Minibinder design against gamma-glutamylaminecyclotransferase

Target sequence: MAHVFVYGTLKRGQPNHKVMLDGAHGSAVFRGRGRTAEPYPLVIAGEYNIPRLLQLPGRGRCVAGEIYEVDEKMLRFLDDFEGCPDLYQRTAVRVRVLEWEGGARPGDSLRCFVYSTATYAPEWVHLPYHDSYDSEGAHGLRYHPREAR

Starting binder: ELEEILRRLREYSRRGDWERVRREIERLERLVRGSRSYRRVEISPSPGRDGPRPRITIEDWFRDERGRRVYATLRVVYVPEAHMLVISLRPRR

The predicted pose of the binder on its target:
């Protein structure tokens, strides 16, 4: 079992959350909410308005998200889903725990896997930096589901 | 011919010439689909966050940064609408 921090379309109420719920991919259990302990750029980039976390620790904002406990099967699925290691990379980050459920709280912070990118397009560093993602948020950049493209 | 395509891909992407990057990716796909000389070739869709993308994988002998021959896996992924090009070469030891 491993902890994965999700900040974008995989969160509850967001367009790809169904991926986390599909038992064919493995097991993912919601555990809580948190923010990255260090700042990172969270940008909405590309023609399809995809939220992307850039591997530039110390730049941007501390990013809000959700913590899931996943089995090995789900972790392998998510690696493929994220195009690892080419498009995104699975790295470990410290997450400041804000809410926890389903057992004893692991303390104030927790190391989680996150999917972020070091192979980002250079122009992305100039996009607005967000501290949280909502596909229907005030930014006005509506996510284009792959099914509708 | 593969080494020439890779050199041009790296140069055009560095300069931001995404039209030429696209053309070189098409050349690479044709080369890979027509090849009998590469040891292992795979073109597969990626189901990921950015949607289906050709992932071109070639396992063969390549030249590293120092010009030395190394047996390795080359992977190329291109996301034109995001100006994202990833070329990776991982030695098989």
């Amino acid at each position: 079992m491993a902890h994965v921090f999700v900040y974008g379309t995989l969160k509850r109420g967001q367009p790809n959350h169904k991926v986390m719920l599909d038992g064919a991919h493995g097991s993912a259990v919601f555990r809580g909410r948190g923010r990255t302990a260090e700042p990172y750029p969270l940008v909405i980039a590309g023609e399809y308005n995809i939220p992307r976390l850039l591997q530039l620790p110390g730049r941007g904002r501390c990013v809000a998200g959700e913590i899931y406990e996943v089995d090995e099967k789900m972790l392998r699925f998510l690696d493929d889903f994220e195009g690892c290691p080419d498009l995104y990379q699975r790295t470990a980050v410290r997450v400041r725990v804000l809410e926890w459920e389903g057992g004893a709280r692991p303390g104030d912070s927790l190391r989680c896997f996150v999917y972020s990118t070091a192979t980002y397009a250079p122009e992305w560093v100039h996009l607005p930096y967000h501290d949280s993602y909502d596909s229907e948020g005030a930014h006005g950049l509506r996510y284009h589901p792959r099914e509708a493209r | 011919e593969l080494e020439e395509i890779l050199r041009r891909l790296r140069e055009y992407s560095r300069r931001g010439d995404w039209e030429r990057v696209r053309r070189e990716i098409e050349r690479l796909e044709r080369l890979v689909r027509g090849s009998r000389s590469y040891r292992r070739v795979e073109i597969s869709p990626s189901p990921g966050r950015d949607g289906p993308r050709p992932r071109i994988t070639i396992e063969d002998w390549f030249r590293d940064e120092r010009g030395r021959r190394v047996y390795a896996t080359l992977r190329v992924v291109y996301v034109p609408e995001a100006h994202m090009l990833v070329i990776s070469l991982r030695p098989r030891r």

Nothing was measured in the lab: the structures and the effect of every change are computed predictions.

Step 1. Following replacement of the binder's Asp50 to Phe, Gly51 to Ala, Arg75 to Ser and Val79 to Ser, the complex showed impaired predicted binding. Loop residue Asp50 had packed against the target's Ile50, formed a salt bridge with Arg52 and hydrogen bonded through its backbone to Arg149. On the third strand, Arg75 had paired with the target's Asp86, while Gly51 and Val79 only grazed the surface. The variant could not be placed reliably. Losing charge pairs may have mattered, but no replacement was isolated.

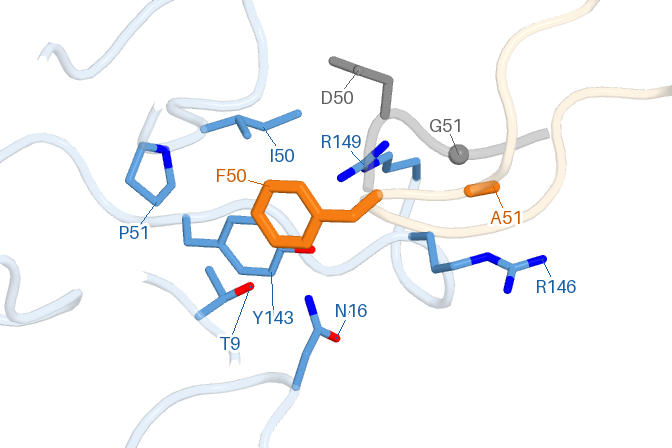
Asp50 to Phe and Gly51 to Ala, overlaid on the earlier pose near target Ile50, Arg146 and Arg149, with old side chains gray, new ones orange and target residues blue. These views use one predicted model apiece and draw its polar contacts as dashes; the text goes by what most predictions agree on, which may be fewer bonds.

Step 2. For binder Ala82 to Val, the prediction was reduced binding. This loop alanine had lain just within reach of the target's Gly46, Arg52, Ala121 and Trp124. With valine, the binder's placement became uncertain, suggesting too little room for a branched side chain.

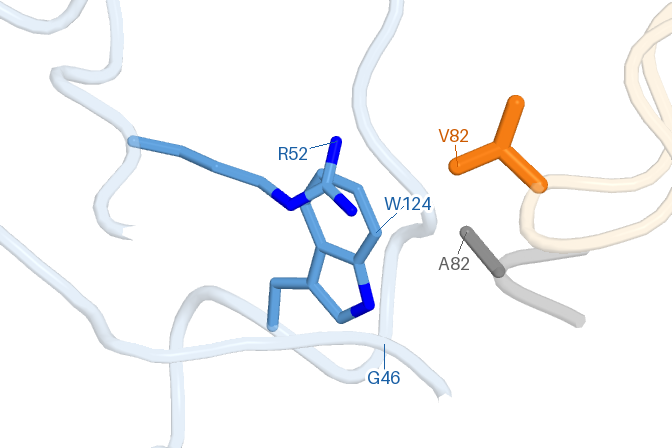
Ala82 to Val beside target Gly46, Arg52 and Trp124.

Step 3. The binder's Glu81 to Arg change seemed to hurt predicted binding. Glu81, in the same loop, had shared a backbone hydrogen bond with the target's Glu47 and rested against Glu47 and Tyr48. Arginine might look a natural partner for that glutamate, yet it gave no dependable pose. The old contacts did not explain why.

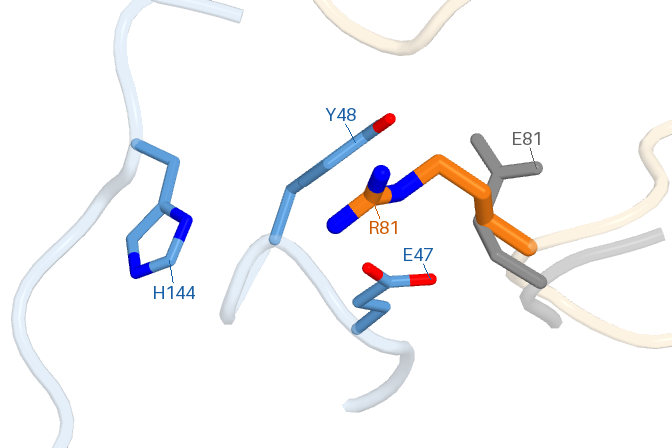
Glu81 to Arg, overlaid on the earlier pose near target Glu47 and Tyr48.

Step 4. After binder Arg55 to His and Ala82 to Thr, the modelled complex bound less well. Arg55, on the second strand, had only brushed the target's Asp80 and Asp86, and the variant had no trustworthy placement. Threonine branches like valine, so crowding at position 82 was again plausible, though the histidine could have contributed.

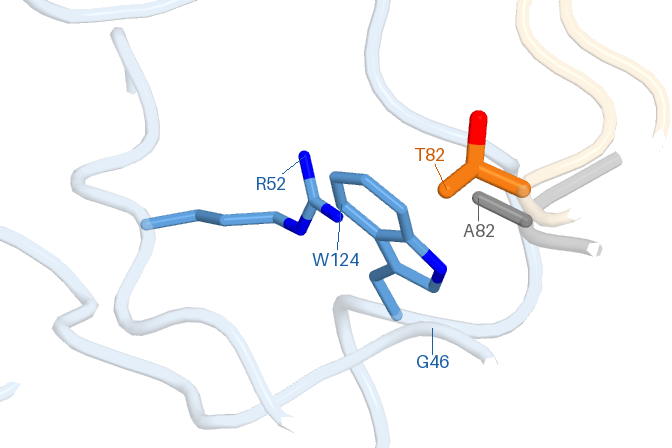
Ala82 to Thr beside target Gly46, Arg52 and Trp124.

Step 5. With binder Ser88 to Ala, the prediction was greatly enhanced binding. The serine, on the fourth strand, had hydrogen bonded to the target's Asp86. Alanine made only slight contact there, and the binder's His83 gained packing against Glu123. The hydroxyl was evidently dispensable, perhaps because its bond did not repay the cost of shedding water, but the contacts did not explain so large a gain. This became the best design so far.

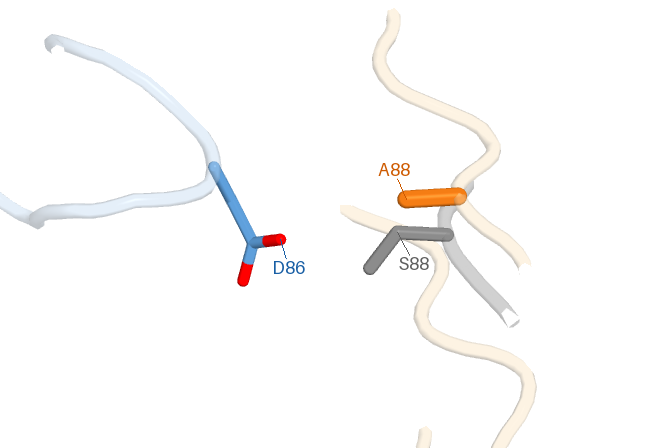
Ser88 to Ala next to target Asp86.

Step 6. Changing the binder's Pro45 to Asn, Pro47 to Ile, Ala82 to Ser and Arg90 to Leu seemed to hurt predicted binding badly. In the best design so far, only Ala82 among these had a persistent contact, a backbone hydrogen bond to the target's Trp124. No convincing pose remained. Serine could have disturbed that close approach, or losing two prolines could have loosened the binder.

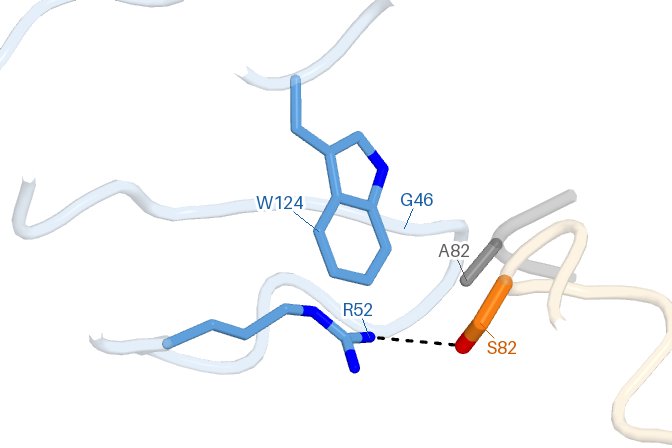
Ala82 to Ser beside target Gly46, Arg52 and Trp124.

Step 7. Following binder Arg49 to Tyr, Val79 to His, Ala82 to Val and Val86 to Ile, the complex showed severely impaired predicted binding. Loop residue Arg49 had formed a salt bridge with the target's Glu82, hydrogen bonded to Tyr7 and the Pro51 backbone, and packed against Ile50 and Tyr88. The binder's Val86 had rested on target Asp86 and Thr119. The variant's position was unresolved. Tyrosine lacks arginine's charge and multiple hydrogen bond donors, but Val82 was already a liability, so the cause stayed open.

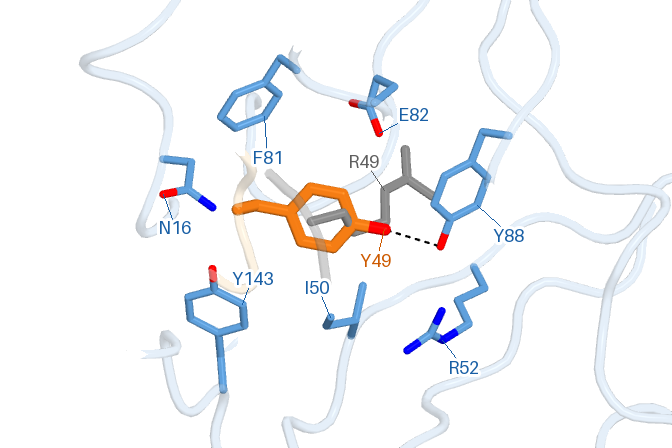
Arg49 to Tyr among target Ile50, Phe81, Glu82 and Tyr88.

Step 8. For binder Asp50 to Leu, the prediction was sharply reduced binding. The aspartate's steady contact had been its salt bridge with the target's Arg52, and leucine left the binder without a reliable pose. Leucine is similar in shape but uncharged, so this lone replacement pointed to a need for the carboxylate.

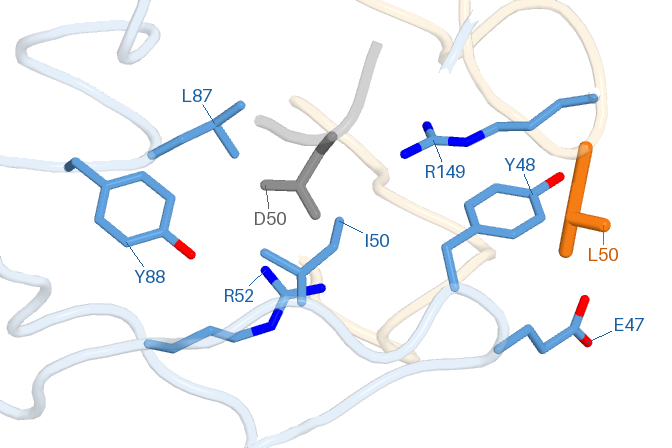
Asp50 to Leu, overlaid on the earlier pose near target Ile50, Arg52 and Arg149.

Step 9. The binder's Ala82 to Val and Met84 to Glu changes seemed very harmful to predicted binding. Met84, on the fourth strand, had packed against the target's Leu87 and Trp124. The variant could not be positioned with confidence. A charge would be expected to suit those hydrophobic neighbors poorly, although the valine might have been enough to cause the loss.

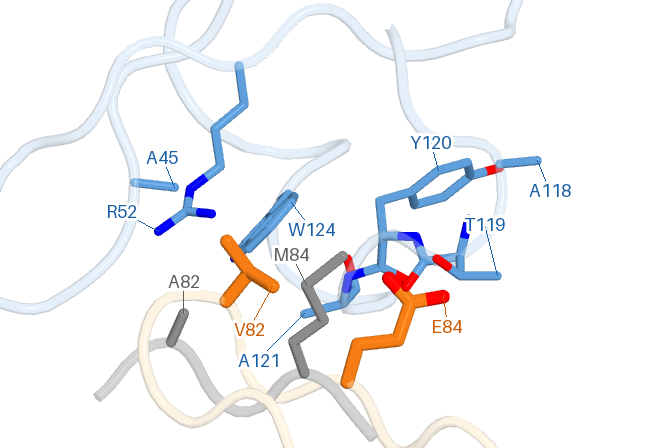
Met84 to Glu and Ala82 to Val, overlaid on the earlier pose near target Arg52, Thr119, Ala121 and Trp124.

Step 10. Following binder Ala82 to Val alone, now alongside Ala88, the complex showed greatly impaired predicted binding. Alanine's backbone had bonded to the target's Trp124, whereas valine again gave an uncertain placement. This supported a tight fit at position 82, and meant that steps 7 and 9 said little about their other replacements.

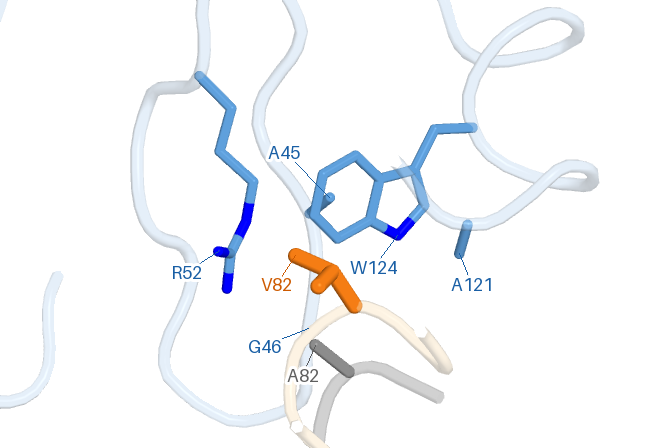
Ala82 to Val, overlaid on the earlier pose near target Gly46, Ala121 and Trp124.

Step 11. For binder Arg53 to Met and Val77 to Ile, the prediction was much weaker binding. Arg53, on the second strand, had lacked a lasting contact, whereas methionine packed against the target's Leu87. On the third strand, Ile77 kept valine's contact with Leu87 and added Asp86, which also gained a salt bridge from the binder's Arg90. However, binder Ala82 lost its bond to Trp124, and His83 its packing on Glu123. New contacts around Leu87 may have shifted the binder at the expense of the Trp124 side.

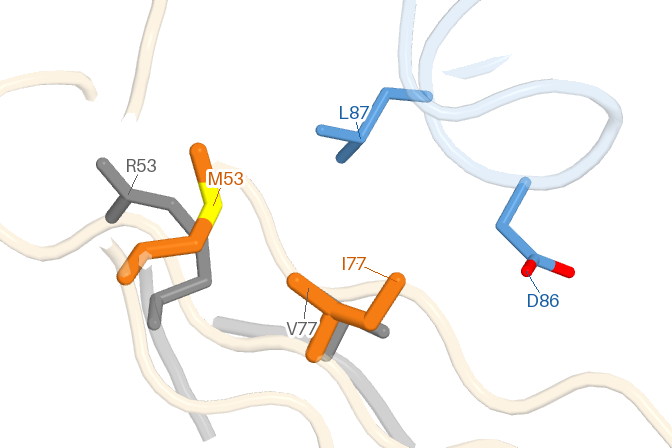
Val77 to Ile and Arg53 to Met beside target Asp86 and Leu87.

Step 12. The binder's Arg53 to Gln and Val86 to Ala changes seemed to help predicted binding. Like arginine, Gln53 stayed clear of the target. Ala86 kept valine's packing on the target's Asp86 but no longer reached Thr119. Elsewhere, binder Trp18 gained packing on Pro122 and Arg49 on Glu82, while His83 lost its packing on Glu123. A small repositioning may have been responsible, but neither replacement could be credited separately. Both were carried into the best design so far.

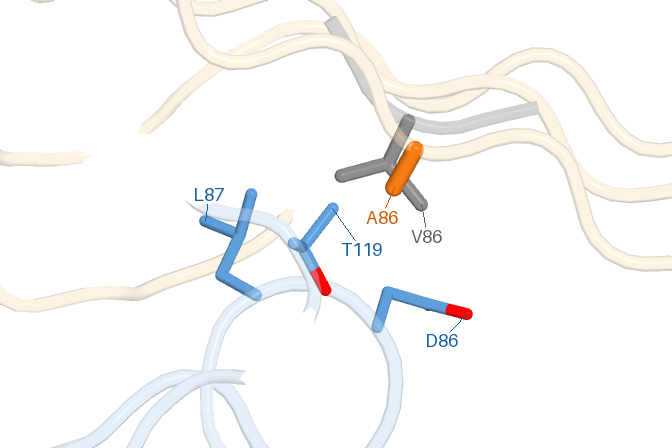
Val86 to Ala near target Asp86, Leu87 and Thr119.

Step 13. Following binder Gly48 to Ala, Asp50 to Ser, Glu81 to Trp and Met84 to Ile, the complex showed far poorer predicted binding. All had been in contact: the Gly48 backbone with the target's Arg146, Asp50 with Ile50, Arg52 and Arg149, Glu81 with Glu47 and Tyr48, and Met84 with Leu87, Thr119 and Trp124. No credible pose emerged. Removing the charge at position 50 fitted step 8, but any of the replacements could have contributed.

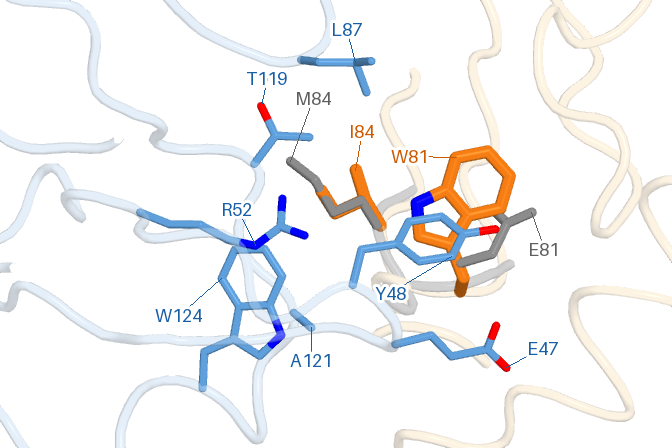
Met84 to Ile and Glu81 to Trp, overlaid on the earlier pose near target Glu47, Tyr48, Leu87 and Trp124.

Step 14. With binder Glu1 to Met, Arg75 to Ser, Val77 to Ile and Ala86 to Val, the prediction was enhanced binding. Position 1 had no lasting contact either way. Ser75 gave up arginine's salt bridge to the target's Asp86, but the binder's Arg90 formed one instead. Ile77 packed on Asp86 and Leu87 as valine had, and the restored Val86 regained Thr119. The binder lost Trp18's packing on Pro122, Val79's on Leu87 and Asp50's backbone bond to Arg149. The target's Asp86 apparently did not need Arg75 as its partner, and Ile77 was tolerated here, casting suspicion on Met53 in step 11. All four replacements were carried into the best design so far, with no individual credit.

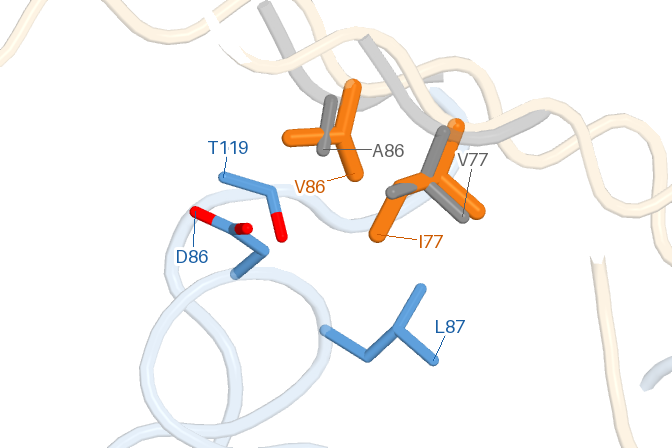
Ala86 to Val and Val77 to Ile against target Asp86, Leu87 and Thr119.

Step 15. The binder's Arg55 to His and Ala88 to Pro changes seemed to hurt predicted binding greatly. By now Arg55 formed a salt bridge with the target's Asp86, which Ala88 only skimmed. The variant had no settled placement. Histidine is shorter and mostly neutral, and proline removes a backbone hydrogen bond donor from a strand, so either could have been at fault.

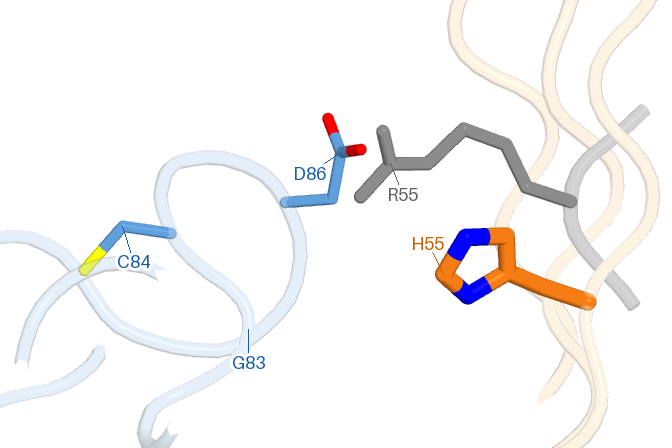
Arg55 to His near target Gly83, Cys84 and Asp86.

Step 16. Following binder Glu81 to Leu and Met84 to Tyr, the complex showed heavily impaired predicted binding. Glu81 had lain against the target's Glu47 and Tyr48, and Met84 against Leu87 and Trp124. The new pose was too uncertain to interpret. A rigid ring may have fitted worse than flexible methionine, though step 3 had shown position 81 to be sensitive by itself.

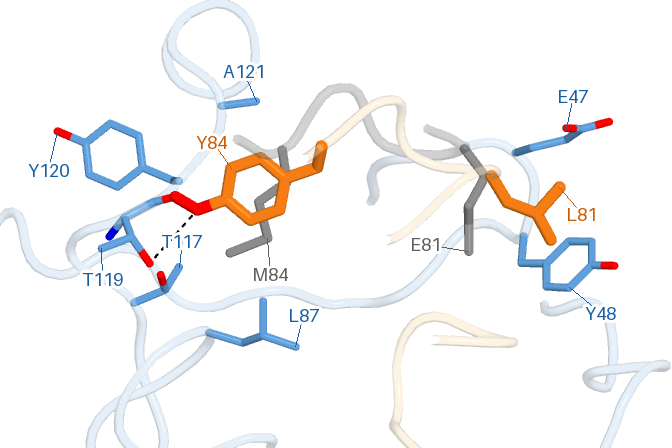
Met84 to Tyr and Glu81 to Leu, overlaid near target Glu47, Tyr48, Leu87 and Thr119.

Step 17. For binder Arg49 to Val, Asp50 to Tyr, Arg55 to Met and Ala88 to Tyr, the prediction was greatly reduced binding. The first three had formed salt bridges with the target's Glu82, Arg52 and Asp86, respectively, and their replacements were all uncharged. Tyrosine also added bulk at binder position 88, beside Asp86. No reliable pose was found, plausibly because so much charge pairing went at once.

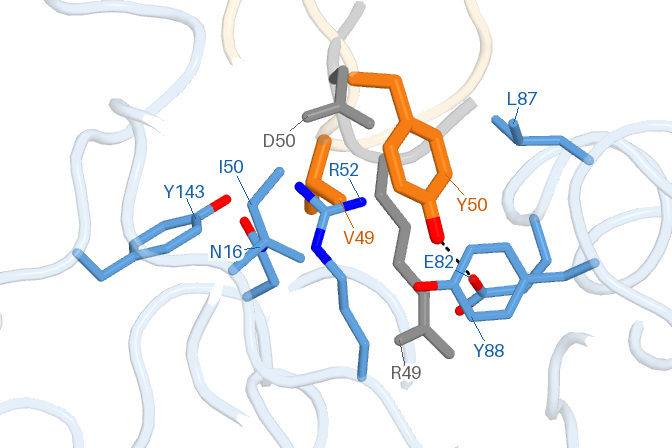
Arg49 to Val and Asp50 to Tyr near target Ile50, Arg52, Glu82 and Tyr88.

Step 18. The binder's Arg55 to Asn and Met84 to Phe changes seemed to weaken predicted binding substantially. Asparagine could not reproduce the salt bridge to the target's Asp86, and phenylalanine brought a ring to the site where methionine had met Leu87 and Trp124. The variant's placement was unreliable. Hydrophobicity alone might not suffice at position 84, but the lost charge was an equally possible cause.

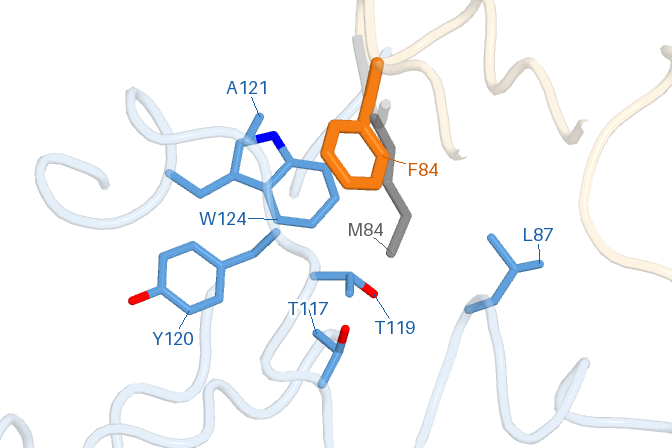
Met84 to Phe near target Leu87, Thr119 and Trp124.

The best design overall came from step 14, with a confidently modelled interface and far better predicted binding than the start. It carried Glu1 to Met, Arg53 to Gln, Arg75 to Ser, Val77 to Ile and Ser88 to Ala.

Final binder: MLEEILRRLREYSRRGDWERVRREIERLERLVRGSRSYRRVEISPSPGRDGPQPRITIEDWFRDERGRRVYATLSVIYVPEAHMLVIALRPRR

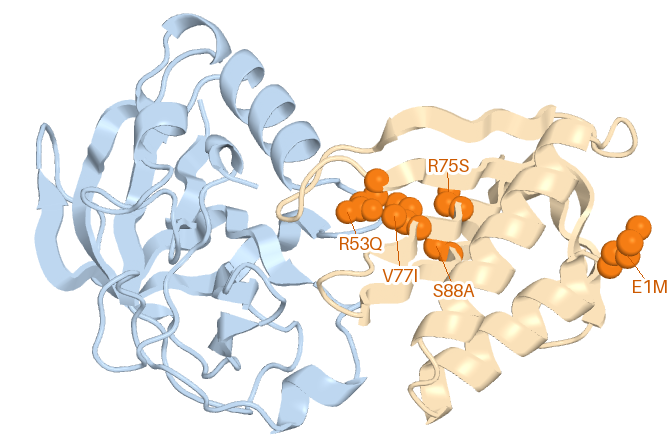
The final complex, with the target pale blue, the binder pale orange and side chains that differ from the start as orange spheres.

The predictions favored a binder with matched charges in one loop. Binder Asp50 paired with the target's Arg52, and Arg49 reached Glu82 and Tyr7 while packing against Ile50 and Tyr88. The evidence was more direct for Asp50, since Arg49 was never replaced alone.

At the other contact loop and the adjoining strand, they favored Glu81 against the target's Glu47 and Tyr48, a small Ala82 with its backbone bonded to Trp124, and flexible, hydrophobic Met84 against Leu87 and Trp124. Binder His83, never varied, hydrogen bonded to Glu123. Around the target's Asp86 and Leu87, the favored arrangement combined compact nonpolar side chains at binder positions 77, 86 and 88 with salt bridges to Asp86 from Arg55 and Arg90. Alanine in place of serine at 88 was the only gain traced to a single replacement.

The predictions argued most clearly against valine at binder position 82, leucine at 50 and arginine at 81. Replacing Arg49, Arg55 or Met84, or putting methionine at 53 or proline or tyrosine at 88, also looked risky, though each was tried only alongside other changes.